Antibody mutations against an S-type pyocin family protein

The target is an S-type pyocin family protein from Caulobacteraceae, possibly one domain of it: MLTASRRETVDDKIARLYQRNGADFGAGSAEDYLDKVTAFTAKPPRDAETVKRPNGDTLIYQASTNTFAVVARDGTPRTMFKPTTGADYWAEQKTAAPRFGQRRQSTPTAG

The starting antibody Fv, with its heavy and light chains each numbered sequentially, is: VH: QVQLVQSGAEVKKPGASVKVSCKASGYDSDNLNINWMRQAPGQGLEWMGWIFKAFRSATYADKFQGRVTFTLDTSISTAYMELSRLRSDDTAVYYCARYGRIGGSLMAYWGQGTLVTVSS VL: DVVMTQSPLSLPVTLGQPASISCRSSQSLLLKKGDYALHWYLQKPGQSPQLLIYLASNRASGVPDRFSGSGSGTDFTLKISRVEAEDVGVYYCMQSLFTPRTFGQGTKLEIK

The two are predicted to dock like this:
Amino acid sequence: MLTASRRETVDDKIARLYQRNGADFGAGSAEDYLDKVTAFTAKPPRDAETVKRPNGDTLIYQASTNTFAVVARDGTPRTMFKPTTGADYWAEQKTAAPRFGQRRQSTPTAG
Amino acid sequence: QVQLVQSGAEVKKPGASVKVSCKASGYDSDNLNINWMRQAPGQGLEWMGWIFKAFRSATYADKFQGRVTFTLDTSISTAYMELSRLRSDDTAVYYCARYGRIGGSLMAYWGQGTLVTVSS
Amino acid sequence: DVVMTQSPLSLPVTLGQPASISCRSSQSLLLKKGDYALHWYLQKPGQSPQLLIYLASNRASGVPDRFSGSGSGTDFTLKISRVEAEDVGVYYCMQSLFTPRTFGQGTKLEIK
């Protein structure tokens, strides 16, 4: 989510996402990165899978490019990156969304 | 390709406000992630801040906080910068700019600039 | 604010000769995976600025290969291998890692 936390401005969050994830997409600036996130989440590729979470977030994964993104109900992009575990990361995200009381160990990734 | 066309030059008195428009046209013109810069006569470039359509969010450099407001009218693909309580040292050419890509290479699109002259 | 310091501020060059412009930042511009948030712009007389180099070393669209950028950390260089008449103008470095974004003072390149 790109909304500011109590102690973090929206600018700080945008800078961190770009610094962490921008190189995965060849982004030349934070704006360029955010343009790529917006394009991917607004019109997901035809071969992408999507899952909606109860809070209204939509998770999007395109296996052909190993691209994972999250967008809020109001269309605000939250993140986009290439998970280090690829399709396994996506599988974990699909199964984790509806579950309560279970824990899955996940490999840390940028995001 | 994207074009950014700005409103015309303005002459203002100290204490007034000015509102500069920046209309995007061409391919991908609905991308309104806009930076604002200014350049005083004979001086370098100064970043004023940015506004991002996708996040409904504006950021202002501390120097301008409280005097500048960025807005968007997405129905006509236009960004606005309003600077209030003008002083003579606000005399400058004001630019809007955004990034885009041609064939995978990054490009910056800048408006033609808007001269704002503040004089008594 | 991150201070960007260019040298030289005035650069007279003989047509056809190489040119080099230095830019130093008061803080490291390192991004993850070894990129640097340092960009170069050229403002030709009477024109809006145009992007030449992004992320220290990548040429922007339409920029001739006689322009190259290099550097790391806090020290960056723009080189023109052979100056042409159309290269006249003011060159600015700009950092995009920290808010506010900040520009160098500019280097005025002119043909002597």

All structures and effects on binding here are computed, not measured.

What happens with light R101Y, which removes a CDR-L3 salt bridge to the target's Glu31? The variant ranks far lower than its parent, the starting design, and the model cannot place it reliably on the target. In this parent, the charge pair may help hold the complex in position.

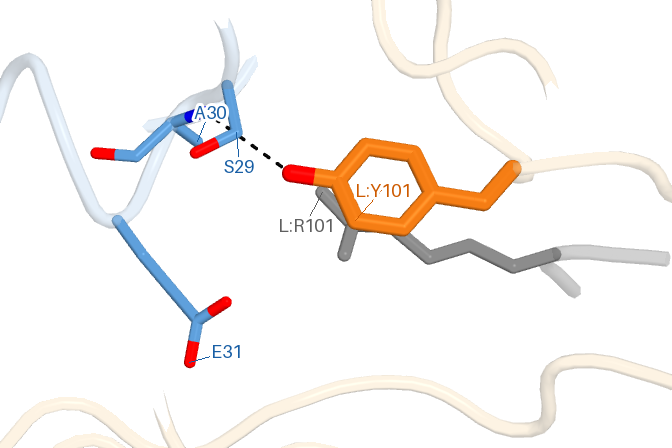
Light R101Y is shown near target Ser29, Ala30 and Glu31, with the old side chain gray, the new one orange and target residues blue. Dashes in these pictures mark polar contacts in a single prediction; the text follows the consensus of the predictions, so the two can differ.

How do heavy R101W and light Y54L fare together? Heavy Arg101 forms a salt bridge with target Asp32, hydrogen-bonds to the Gly26 backbone and lies near the like-charged Lys36, while light Tyr54 rests on target Gly28. The pair is computed to be very unfavorable. No dependable binding mode emerges. A bulky tryptophan may suit that polar patch poorly, but the trial does not separate the two mutations.

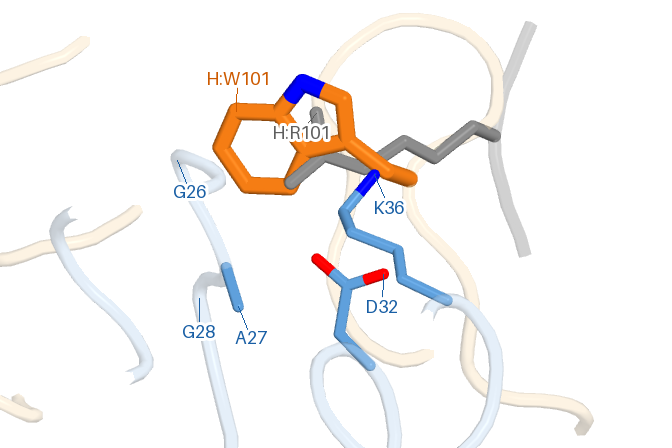
Heavy R101W is shown with target Gly26, Asp32 and Lys36.

What about light K32E, reversing the charge of a CDR-L1 lysine that only grazes target Gln19, Arg20 and Ala23? It is predicted to weaken binding greatly, and the antibody's placement becomes uncertain. One possible cause is repulsion from target Asp24, which pairs with the neighboring light Lys33.

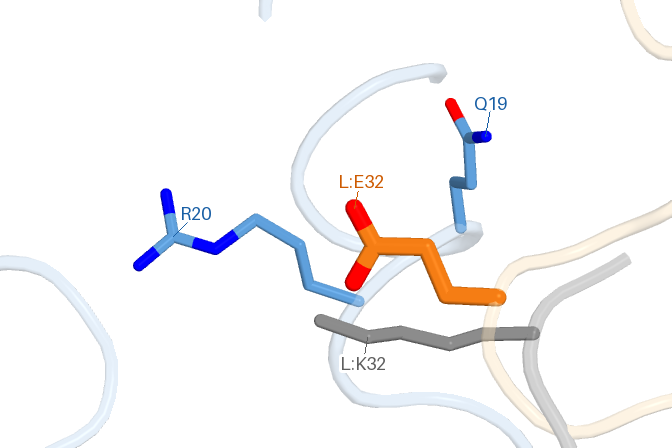
Light K32E appears beside target Gln19 and Arg20.

In CDR-H2, heavy Arg56 brushes target Asp74 and Thr76, and heavy Ser57 just reaches target Val10. What follows from heavy R56G with S57M? This variant is less likely to bind, by the model, and has no trustworthy structure to inspect. Lost charge, a looser backbone or the longer methionine could each contribute.

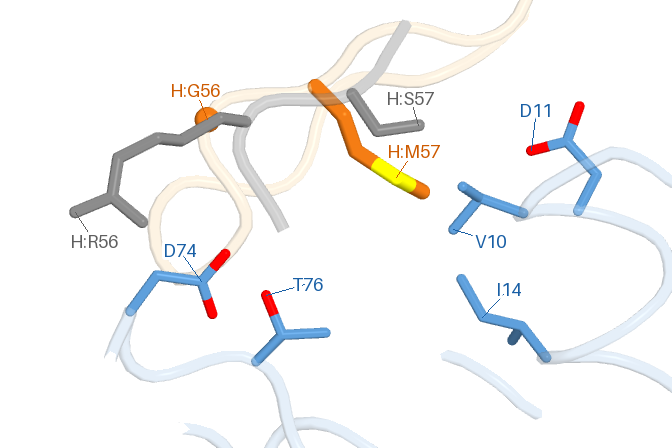
Heavy R56G and S57M are shown with target Val10, Asp74 and Thr76.

What does heavy F52G do, removing a CDR-H2 ring that lies against target Ile14, Glu31 and Leu34? It is expected to hurt, so the starting design remains the parent. The model settles on no clear arrangement, plausibly because glycine has no side chain to cover this partly hydrophobic surface.

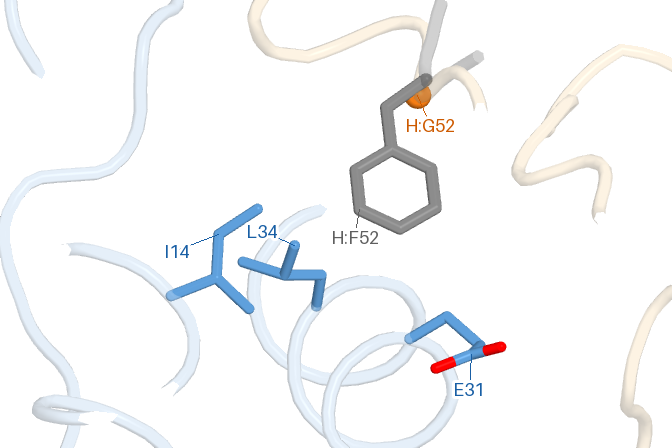
Heavy F52G appears with target Ile14, Glu31 and Leu34.

Light Leu55 in CDR-L2 sits against target Gly28, while light Ser96 in CDR-L3 has no consistent target contact. How does light L55T with S96V compare? The pair ranks higher and becomes the parent. Light Thr55 still meets Gly28, and light Val96 faintly touches target Tyr18. In CDR-L1, the backbones of light Leu30 and Lys32 gain hydrogen bonds to target Gln19, and that lysine also contacts target Asp24. The light chain may be better seated, though neither mutation can be credited alone.

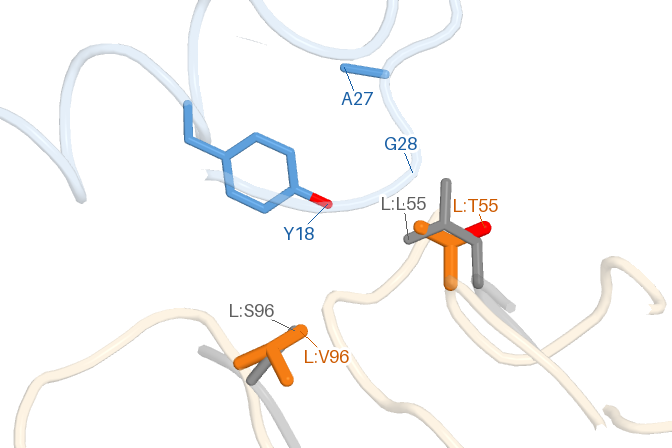
Light L55T and S96V are shown with target Tyr18, Ala27 and Gly28.

What if the framework tyrosine resting on target Gly28 changes through light Y54I? The mutation is predicted to strengthen binding and is carried forward. Isoleucine keeps the Gly28 contact, while heavy Asn33 now touches target Glu31 and light Thr99 hydrogen-bonds to target Asp11. Glycine leaves the target's backbone exposed, and a compact, beta-branched side chain against it may let other parts of the antibody settle closer.

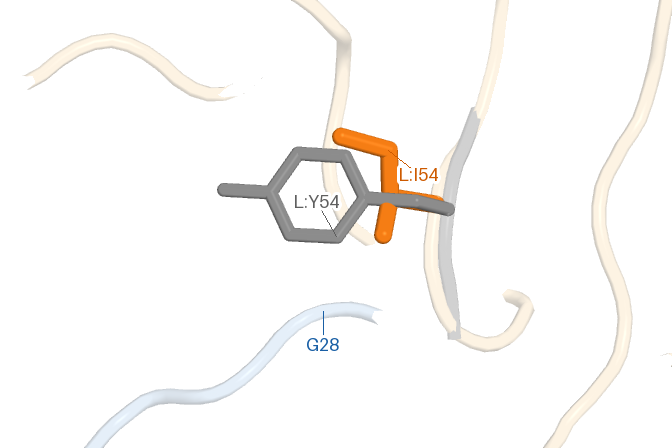
Light Y54I appears next to target Gly28.

Heavy Ala54 in CDR-H2 only skims target Thr38, Thr76 and Pro77. What comes of lengthening it with heavy A54Q? The result is computed to be unfavorable. Glutamine lies against target Leu34 and Pro77 and hydrogen-bonds to Thr38, and heavy Trp50 gains a contact with target Ala30. However, the hydrogen bonds from heavy Trp50 to target Asp11 and from light Leu30 to target Gln19 disappear, as does heavy Asn33's contact with target Glu31. The local gains seem to come at the price of shifting the wider interface.

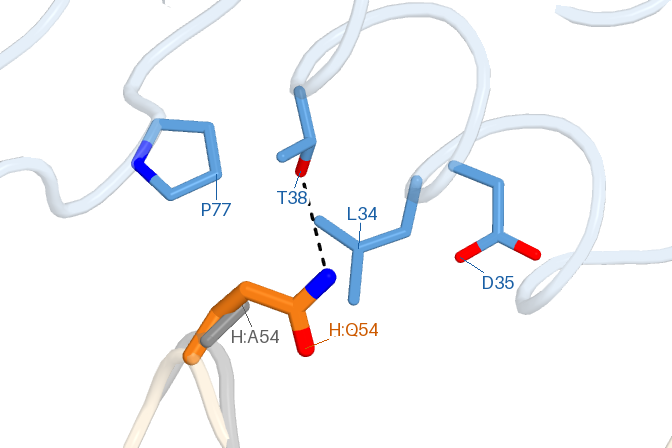
Heavy A54Q is shown with target Leu34, Thr38 and Pro77.

How does the model judge light T99N, where the CDR-L3 threonine both touches and hydrogen-bonds to target Asp11? It ranks the variant far lower. Asparagine keeps both interactions, and only heavy Asn33's contact with target Glu31 is lost. The contacts do not explain so large a drop.

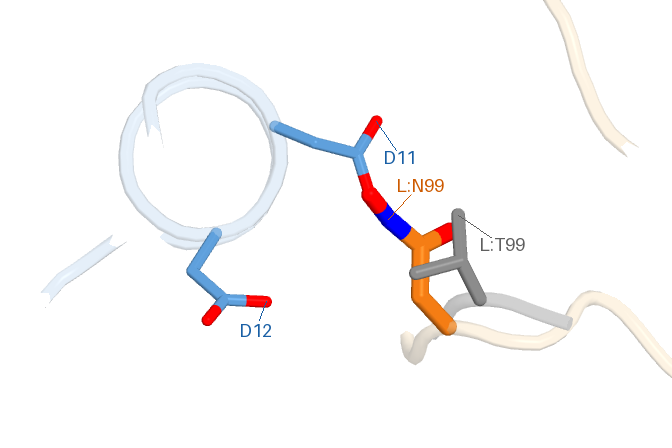
Light T99N appears beside target Asp11 and Asp12.

Light Lys32 now bonds backbone to backbone with target Gln19 and leans on Arg20, whereas light Tyr36 makes no lasting target contact. What is the effect of light K32S with Y36N? The pair is expected to hurt badly. Serine keeps the backbone bond and trades the packing for hydrogen bonds to the target's Gln19 and Arg20 backbones, while light Asn36 stays out of steady contact. The tyrosine may support the shape of CDR-L1, or the lysine's length and charge may matter.

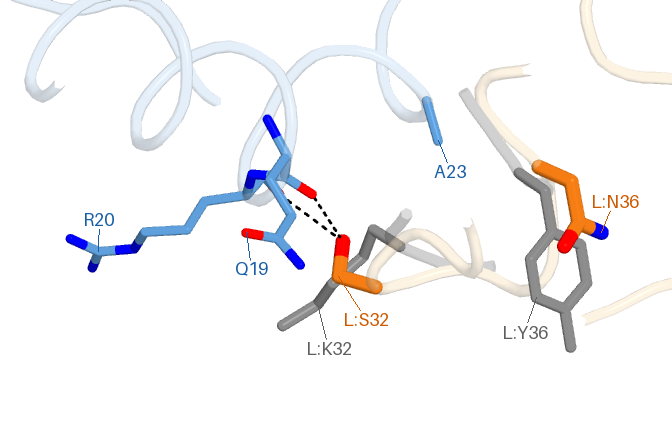
Light K32S and Y36N are shown with target Gln19, Arg20 and Ala23.

In the current parent, heavy Phe52 lies on target Glu31 and Leu34. Where does heavy F52I lead? The variant is more likely to bind, by the model, and takes over as parent. Isoleucine rests on target Ile14 instead, while heavy Phe55 gains a contact with target Lys13 and heavy Ser57 with target Val10. Taken with the glycine trial, this suggests that the position needs hydrophobic bulk, and that a branched side chain seats the loop better than a ring.

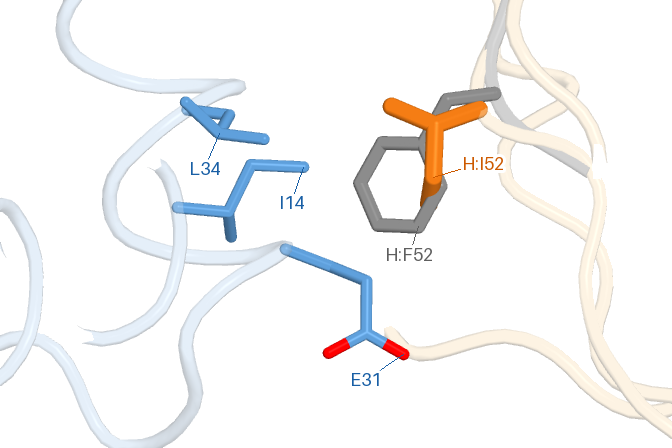
Heavy F52I appears with target Ile14, Glu31 and Leu34.

Heavy Phe55 now spans target Val10, Lys13, Ile14, Leu34, Thr76 and Pro77, with heavy Ser57 also on Val10. What do heavy F55R and S57G do together? They are predicted to weaken binding. Arginine forms a salt bridge with target Asp11 but keeps only Val10 of the ring's partners, and glycine has no stable contact. Heavy Trp50, Ile52 and Ala54 lose packing too. A new charge pair probably cannot repay so much lost nonpolar contact, although either mutation could contribute.

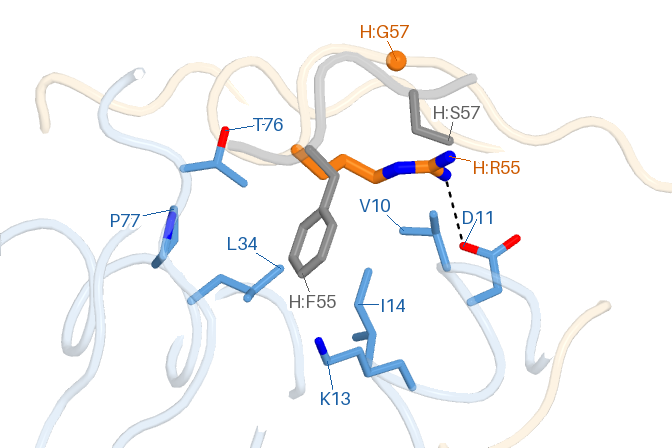
Heavy F55R and S57G are shown with target Val10, Asp11, Ile14, Leu34 and Pro77.

What if light T99D puts aspartate in place of the threonine hydrogen-bonded to target Asp11? This is computed to be strongly unfavorable. The new carboxylate sits near target Asp11 and Asp12, making repulsion a likely cause. Light Arg101 gains a salt bridge to Asp11, but heavy Ala54, Phe55 and Arg56 each lose an interaction. Since neutral asparagine also fares poorly, threonine's shape may matter as well as its lack of charge.

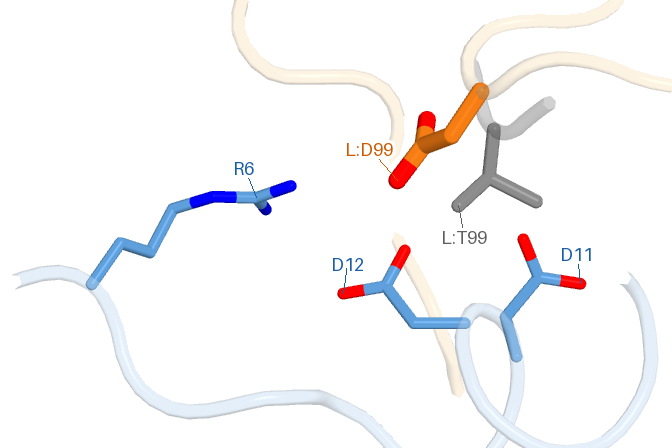
Light T99D appears with target Arg6, Asp11 and Asp12.

Heavy Trp50 in CDR-H2 hydrogen-bonds to target Asp11 and lies against Asp11, Ile14 and Glu31. How does heavy W50K fare? It ranks far below the parent. Lysine forms salt bridges with both acids, yet it leaves target Ile14, and heavy Ile52, Ala54 and Phe55 lose packing as well. The broad, rigid indole probably organizes this part of the interface in a way that a flexible chain cannot.

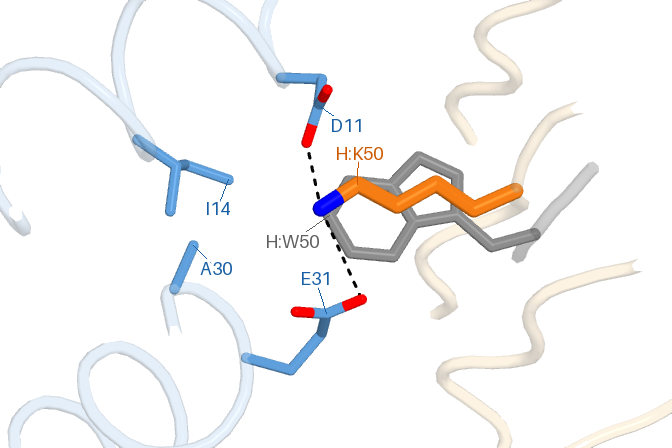
Heavy W50K is shown with target Asp11, Ile14 and Glu31.

With heavy Ile52 on target Ile14, and light Lys32 on target Gln19 and Arg20, what results from heavy I52F plus light K32N? The combination is expected to hurt. Asparagine adds hydrogen bonds to target Asp24 and the Arg20 and Ala23 backbones. Phenylalanine returns to target Glu31 and Leu34, and CDR-H2 gives up contacts with target Val10, Lys13 and Asp74. The earlier F52I trial points to the ring as a likely cost, while asparagine's own effect remains unknown.

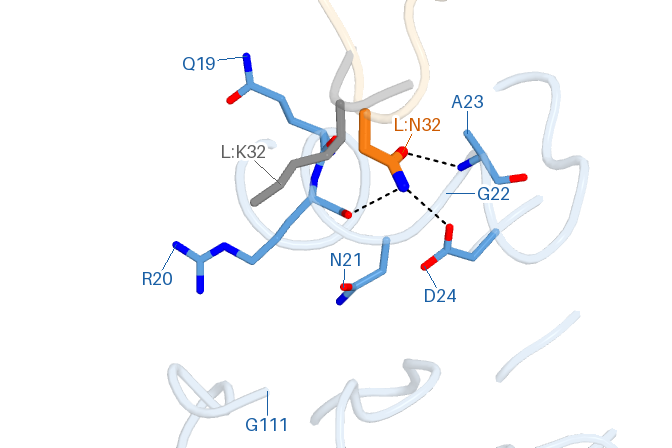
Light K32N appears with target Gln19, Arg20, Ala23 and Asp24.

What happens when heavy R101Q and light R101Y remove the salt bridges to target Asp32 and Glu31, respectively? Predicted binding is about unchanged, and the parent stays. Heavy Gln101 hydrogen-bonds to target Asp32 and Lys36, light Tyr101 grazes target Ala30 and Glu31, and light Phe98 gains a contact with target Ala15. Light R101Y alone ranks far lower in the first trial, so either relieving the repulsion from Lys36 offsets its cost, or this parent may depend less on the Glu31 bridge.

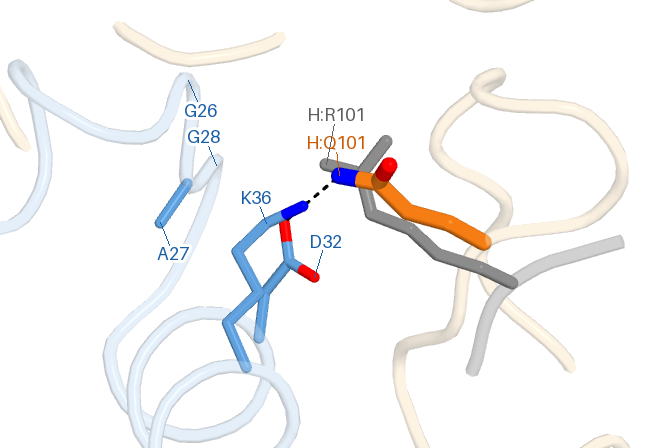
Heavy R101Q is shown with target Gly26, Asp32 and Lys36.

Heavy Asn31 in CDR-H1 hydrogen-bonds to target Asp35. What does the extra methylene of heavy N31Q bring? The variant ranks about level with the parent and is not kept. Glutamine rests against Asp35 without the hydrogen bond, suggesting that either kind of contact serves here.

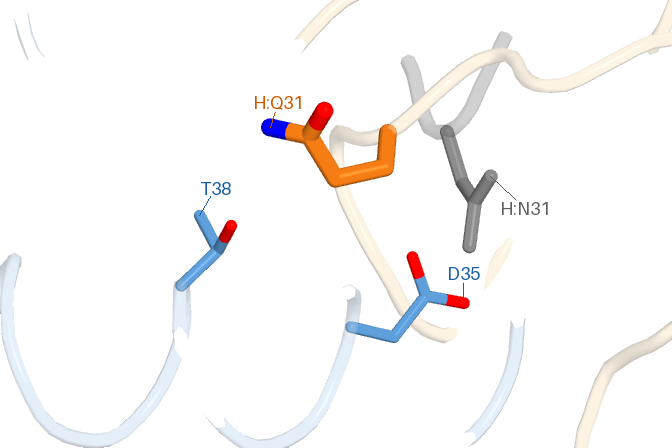
Heavy N31Q appears beside target Asp35 and Thr38.

The best design overall carries heavy F52I and light Y54I, L55T and S96V. It ranks far higher than the start and has a confidently predicted interface. Its sequence is: VH: QVQLVQSGAEVKKPGASVKVSCKASGYDSDNLNINWMRQAPGQGLEWMGWIIKAFRSATYADKFQGRVTFTLDTSISTAYMELSRLRSDDTAVYYCARYGRIGGSLMAYWGQGTLVTVSS VL: DVVMTQSPLSLPVTLGQPASISCRSSQSLLLKKGDYALHWYLQKPGQSPQLLIITASNRASGVPDRFSGSGSGTDFTLKISRVEAEDVGVYYCMQVLFTPRTFGQGTKLEIK

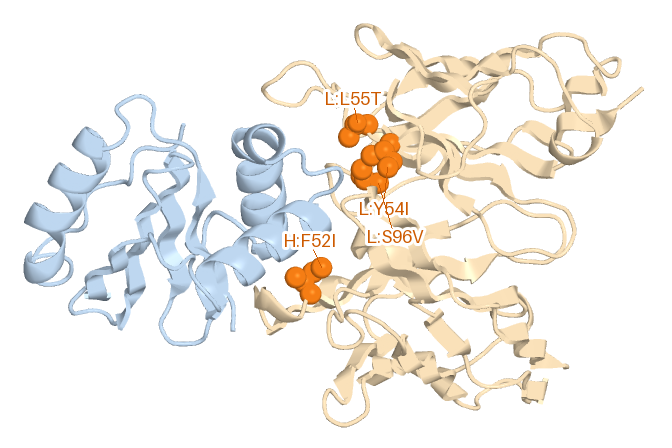
The whole final complex shows the target in pale blue and the antibody in pale orange, with side chains that differ from the start as orange spheres.

Against this target, the predictions favor a hydrophobic CDR-H2 over the target's Val10, Ile14, Leu34 and Pro77, with aromatic rings at heavy Trp50 and Phe55, a branched heavy Ile52 and a small heavy Ala54. Around it, they favor polar or positive partners for the target's acids: heavy Thr59 and light Thr99 for Asp11, heavy Asn35 and light Arg101 for Glu31, heavy Arg101 for Asp32, heavy Asn31 and Asn33 for Asp35, heavy Arg56 for Asp74, and light Lys33 for Asp24. They also favor compact light Ile54 and Thr55 against target Gly28, the threonine tested only alongside light Val96, and a CDR-L1 backbone bonded to target Gln19.

The predictions argue against acidic residues at light positions 32 and 99, even the mild change to asparagine at light 99, and glycine or charged replacements for the large hydrophobic side chains of CDR-H2. An added hydrogen bond or salt bridge is not expected to help when the surrounding interface loses its fit.